Scientist: A phenylalanine on one of the target's strands sits between a helix and a strand of our minibinder. The target is a transposase IS200-like domain-containing protein, or possibly one domain of it.

The target sequence is: MGVTLRTNANIAFQCAYHVVWCPKYRRKVIGGRMERRLKEIIVEVIEEKGAWLIEMETMPDHVHLLVEVDPQYGVHKLVKAIKGRSSRLLREEFPWLRSRLPSLWTNSYFVATVGGAPLSVIKRYVETQKDR

The starting binder is: QNLIKKFLKKAMKLFFKFVDKEFEEEENDGDDEEEEEEEEEEEEEEEEEAQKALQKIVNKYKKKLKKYLFKHGHEHEHELFYIDAEFVFDNQ

How do they fit together?

Colleague: All the structures and outcomes here come from computed predictions, and no affinity is measured. That residue is the target's Phe110. The binder's strand pairs with the target from Asn107 to Gly115, while its first helix covers Phe110 and Val20 and reaches the loop carrying Tyr25 and Arg26.

Scientist: Each step edits the binder, starting from the current lead. What does Phe87→Trp do?

Colleague: Computed binding goes down sharply. The binder's Phe87, on its strand, rests against the target's Phe110, and with Trp there is no reliable pose. Perhaps the larger ring doesn't fit. We keep the starting design.

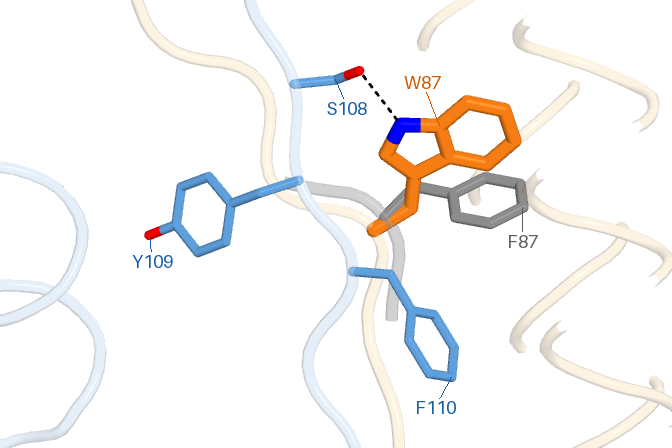
Phe87→Trp beside the target's Ser108, Tyr109 and Phe110, with the old side chain gray, the new one orange and the target's residues blue. Dashes in these pictures mark polar contacts in a single prediction; the description keeps to bonds found in a majority of the models.

Scientist: What about Leu8→Tyr, Leu80→Gln and Ala85→Pro together?

Colleague: That underperforms in silico and is dropped. On the first helix, Tyr8 keeps the target's His18 and adds Phe110 and Ala112. The loop backbone at 80 switches its hydrogen bond from the target's Gly116 to Ala117, and the binder's Ile4 and Phe81 lose their contacts. Pro85 still touches Phe110 and Ala112, but proline lacks a backbone NH and may strain the strand. No single edit can be blamed.

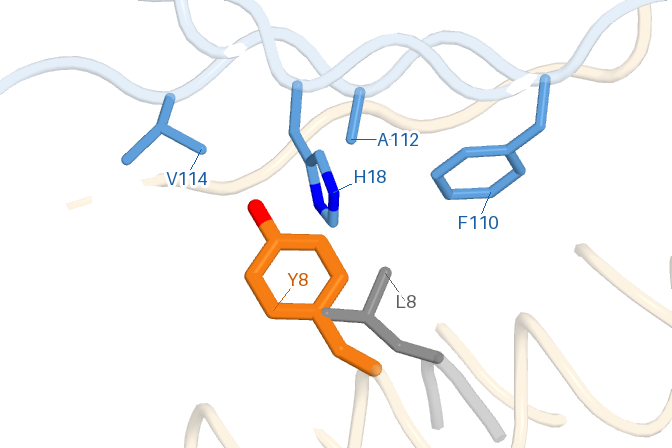
Leu8→Tyr with the target's His18, Phe110, Ala112 and Val114.

Scientist: And Phe16→Glu, Glu86→Phe and Phe89→Tyr?

Colleague: The set is inferior by the score, so the lead stands. The helix's Phe16 lies against the target's Val20, Cys22, Arg26 and His62, whereas Glu reaches only Arg26, forming a salt bridge. On the strand, Phe86 adds packing on the target's Val111, and Tyr89 moves from Ser108 to Asn107. I suspect the charge pair can't repay the lost ring, though the edits aren't separated.

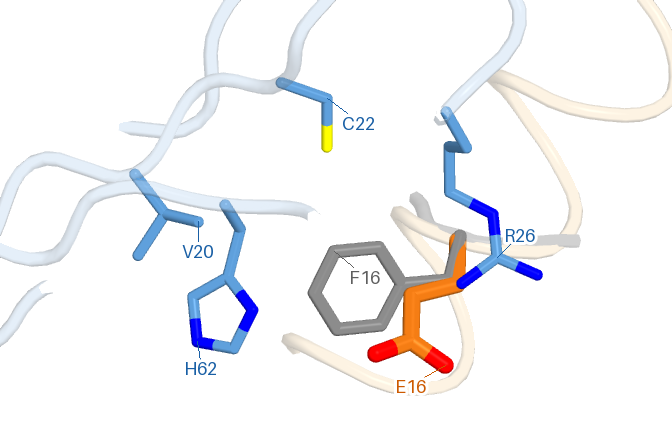
Phe16→Glu with the target's Val20, Cys22, Arg26 and His62.

Scientist: How do Glu26→Leu and Phe87→Ile fare?

Colleague: They are level with the current lead in silico and aren't kept. Leu26, on the first helix, settles against the target's Tyr25, which Glu only grazes. Ile87 gives up Phe110 and just brushes Ser108 and Tyr109. A gain may offset a loss, or position 87 may accept a smaller side chain more easily than a larger one.

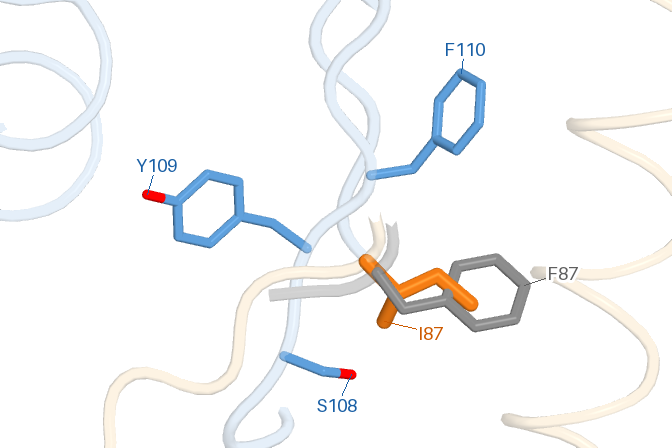
Phe87→Ile near the target's Ser108, Tyr109 and Phe110.

Scientist: Suppose the first helix takes Phe15→Leu, Phe16→Ile and Phe23→Asn.

Colleague: That underperforms badly in silico and is discarded. In the lead, the binder's Phe15 lies against the target's Val20, Ser108, Tyr109 and Phe110, Phe16 covers the neighbouring patch, and Phe23 meets Tyr25. The variant can't be placed with confidence. Losing so much aromatic surface is a plausible cause, but which ring matters is unresolved.

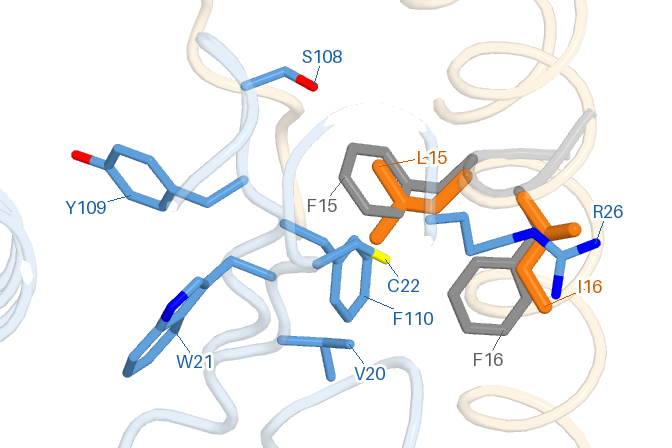
Phe15→Leu and Phe16→Ile among the target's Val20, Trp21, Cys22, Arg26, Ser108, Tyr109 and Phe110.

Scientist: What happens with Phe15→Ser and Glu26→Ile?

Colleague: Computed binding falls steeply, and we keep neither. No dependable pose emerges. The binder's Glu26 has little contact to lose, while a small polar serine at 15 would leave the target's Val20 and Phe110 less covered. That makes Ser15 the likelier cause, without proving it.

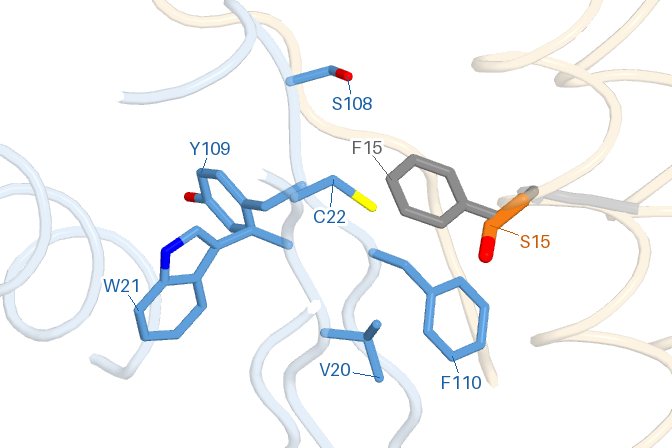
Phe15→Ser with the target's Val20, Trp21, Cys22, Ser108, Tyr109 and Phe110.

Scientist: Then Phe23→Leu with Ile83→Tyr?

Colleague: The pair is inferior by the score and is set aside. In the lead, the binder's Phe23 rests on the target's Tyr25, and Ile83, on the strand, hardly reaches Thr113. The variant's placement is too uncertain for contacts to explain the drop.

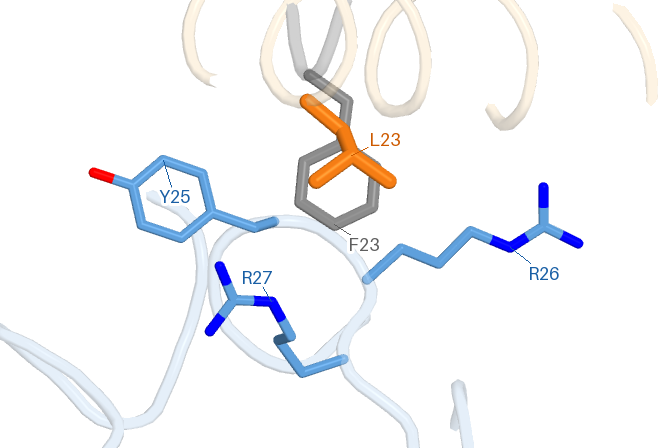
Phe23→Leu near the target's Tyr25, Arg26 and Arg27.

Scientist: How about Phe15→Val and Glu26→Asp?

Colleague: Computed binding goes down, leaving the lead unchanged. Val15 retains only the target's Phe110, losing Val20, Ser108 and Tyr109, and the binder's Met12 slips off Phe110. Asp26 gains a salt bridge to the target's Lys24 and contact with Tyr25, and the binder's Leu54 and Phe87 also gain contacts. Apparently these can't make up for an underfilled position 15.

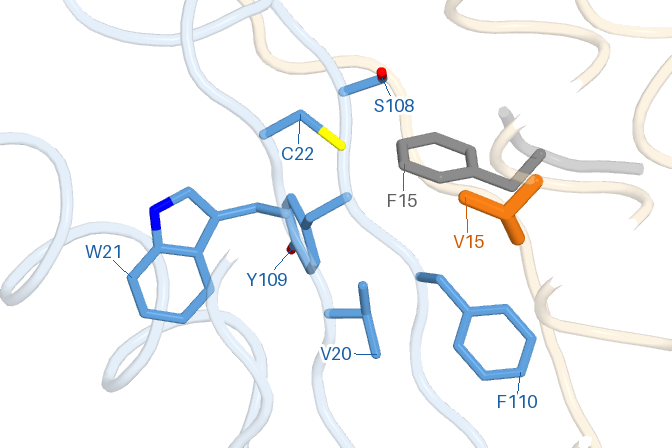
Phe15→Val with the target's Val20, Trp21, Cys22, Ser108, Tyr109 and Phe110.

Scientist: What does Leu80→Tyr do alone?

Colleague: By the score it is a tie, and it isn't adopted. This loop residue loses its backbone hydrogen bond to the target's Gly116 and only skims Gly115, Gly116 and Ala117. The binder's Phe81 also leaves Gly116. Those contacts seem to contribute little.

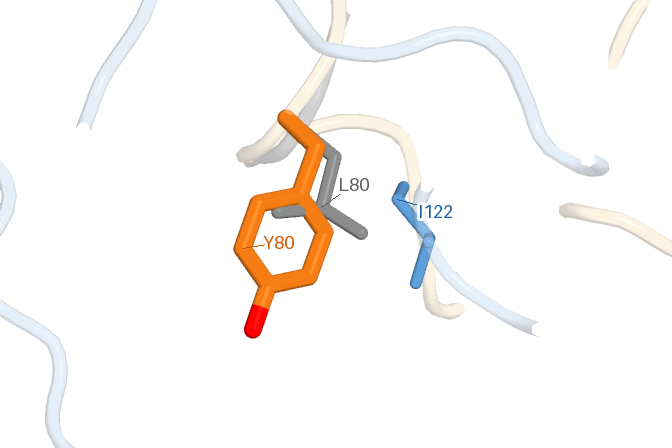
Leu80→Tyr with the target's Ile122.

Scientist: And Leu54→Met?

Colleague: It underperforms in silico, so Leu stays. From the second helix, Leu54 scarcely reaches the target's Phe110. Met makes fuller contact, but the binder's Phe15 loses Ser108. The longer side chain may nudge its neighbours out of place.

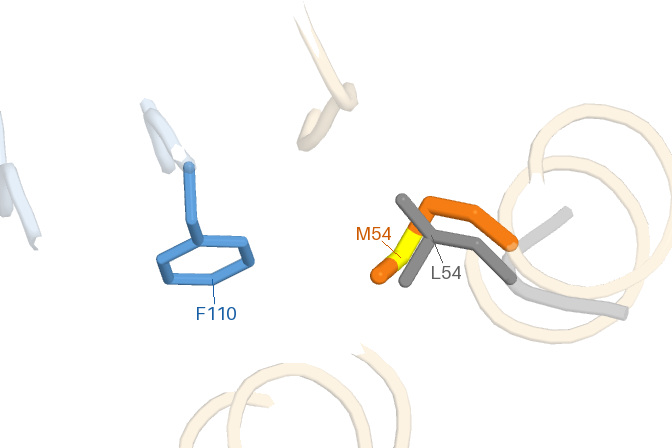
Leu54→Met beside the target's Phe110.

Scientist: What comes of Asn2→Ser, Phe15→Tyr and Asp90→Glu?

Colleague: Computed binding goes up, and all three enter the current lead. Tyr15 keeps the old ring's contacts, adds the target's Trp21 and Cys22, and hydrogen-bonds to Ser108, including its backbone. Position 2, on the first helix, has no steady target contact either way. Glu90, in the loop after the strand, preserves the salt bridge to the target's Lys83, the backbone bond to Asn107 and the packing on Asn107 and Tyr109. A ring with a well-placed hydroxyl is the likeliest explanation, though Tyr15 isn't tested alone.

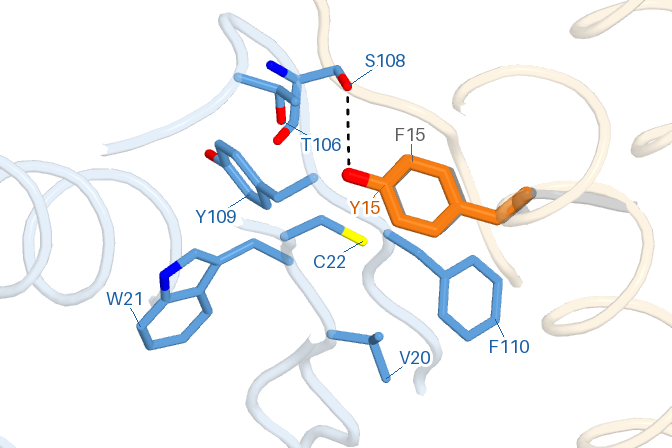
Phe15→Tyr among the target's Val20, Trp21, Cys22, Thr106, Ser108, Tyr109 and Phe110.

Scientist: From there, Asp84→Arg and Asn91→His?

Colleague: This step outperforms the lead in silico, and both edits carry forward. Arg84 keeps the strand's backbone bond to the target's Thr113, and loop position 91 has no steady contact before or after. The binder's Leu54 gains Phe110, while its Met12 and Asp20 lose packing on the target's His64 and Arg26. The contacts don't clearly explain the gain.

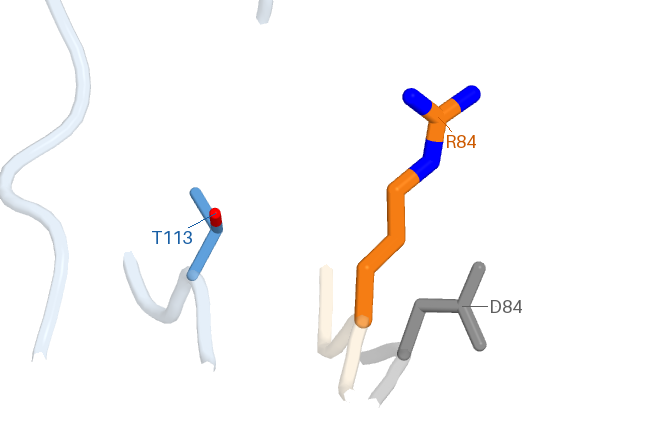
Asp84→Arg beside the target's Thr113.

Scientist: What about Ile4→Leu, Tyr15→Thr and Ala85→Phe?

Colleague: The result is far inferior by the score and is rejected. It has no trustworthy pose. In the lead, Ile4 on the first helix touches the target's Val114, and Ala85 fits against Phe110 and Ala112, where a ring might be crowded. Thr15 is also probably too short to replace tyrosine's packing and hydrogen bonds. Any of these edits could contribute.

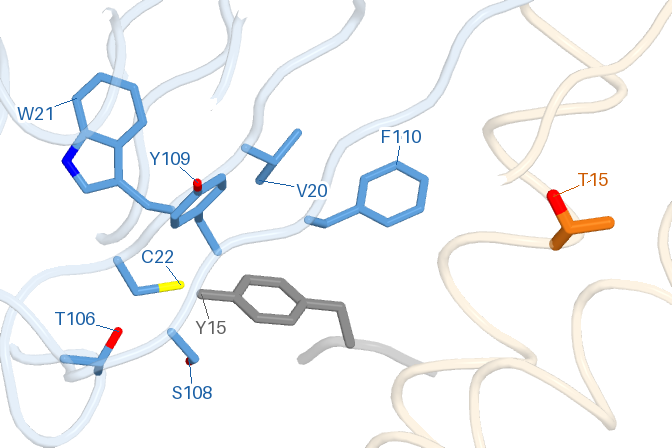
Tyr15→Thr, laid onto the earlier design's pose, with the target's Val20, Trp21, Cys22, Thr106, Ser108, Tyr109 and Phe110.

Scientist: How does Phe23→Ala do by itself?

Colleague: It is superior by the score and becomes the current lead. Ala23 still touches the target's Tyr25, although the binder's Glu26 loses a hydrogen bond to that residue. The contacts offer no clear reason, but alanine suits helices and may fit more easily here. The ring is evidently dispensable, so the earlier drops with Asn23 and Leu23 may stem from their accompanying edits.

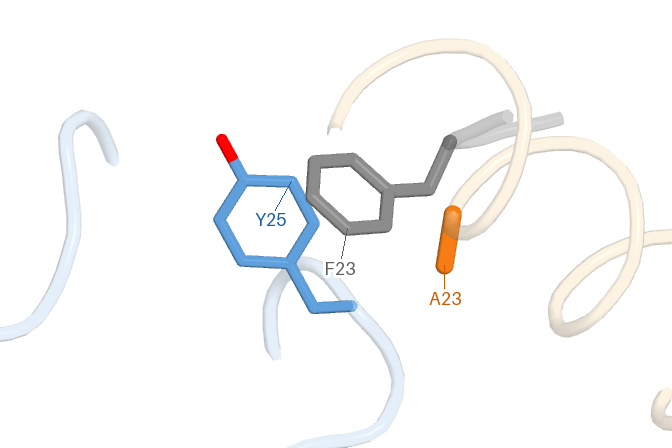
Phe23→Ala beside the target's Tyr25.

Scientist: And Glu27→Leu, Ala50→Thr and His74→Leu?

Colleague: Computed binding holds about steady, and none is kept. On the first helix, Glu27 grazes the target's Arg27, whereas Leu leans on Tyr25. Positions 50, in the second helix, and 74, in a loop, make no lasting target contact in either form. Extra packing on Tyr25 again brings no evident benefit.

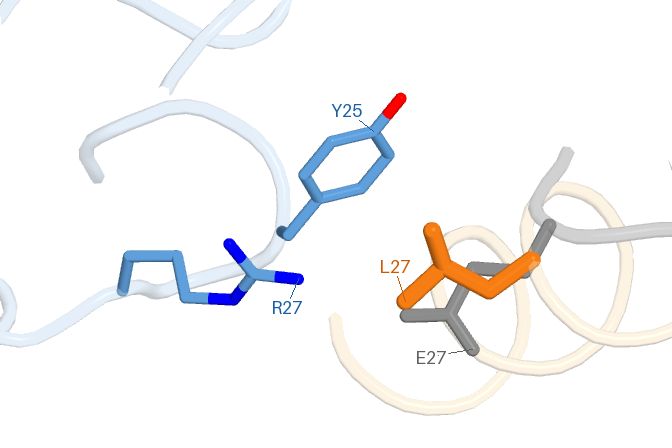
Glu27→Leu near the target's Tyr25 and Arg27.

Scientist: What does Met12→Ile change?

Colleague: It matches the current lead in silico, so Met remains. From the first helix, Ile12 still covers the target's Val20 and Phe110 but misses His64. Either hydrophobic side chain seems adequate.

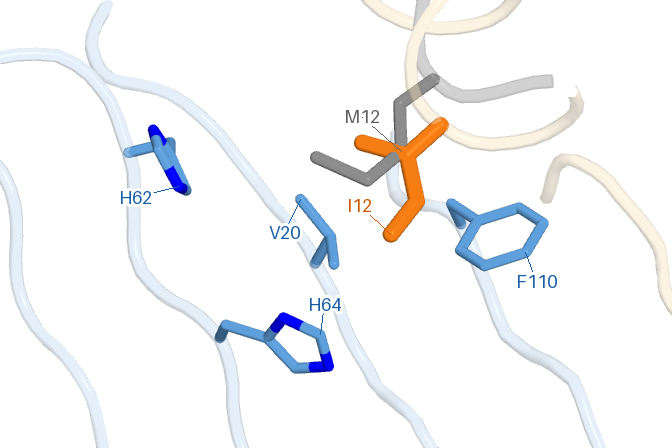
Met12→Ile with the target's Val20, His62, His64 and Phe110.

Scientist: Which design comes out best overall?

Colleague: The one carrying Asn2→Ser, Phe15→Tyr, Phe23→Ala, Asp84→Arg, Asp90→Glu and Asn91→His. It far outperforms the start in silico, with a confidently predicted interface.

Its sequence is: QSLIKKFLKKAMKLYFKFVDKEAEEEENDGDDEEEEEEEEEEEEEEEEEAQKALQKIVNKYKKKLKKYLFKHGHEHEHELFYIRAEFVFEHQ

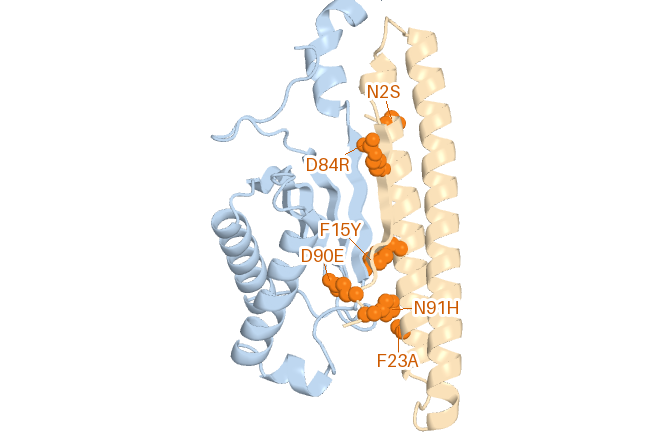
The whole final complex, with the target pale blue, the binder pale orange and the side chains that differ from the start as orange spheres.

Scientist: So what does this target want from a binder?

Colleague: The predictions favor a strand whose backbone pairs with the target's Tyr109, Val111, Thr113 and Gly115, followed by an acidic residue at binder position 90 facing Lys83. Beside it they favor a helix with hydrophobic residues at 8 and 12, Tyr15 filling the space by the target's Val20 and Phe110 and bonding to Ser108, and Phe16 and Asp20 meeting Arg26. Alanine is preferred to phenylalanine at 23.

They disfavor Trp87 and Met54, both near the target's Phe110. On the less certain evidence of combined edits, they also argue against shrinking position 15, giving up the ring at 16, and putting proline or a bulky ring at 85.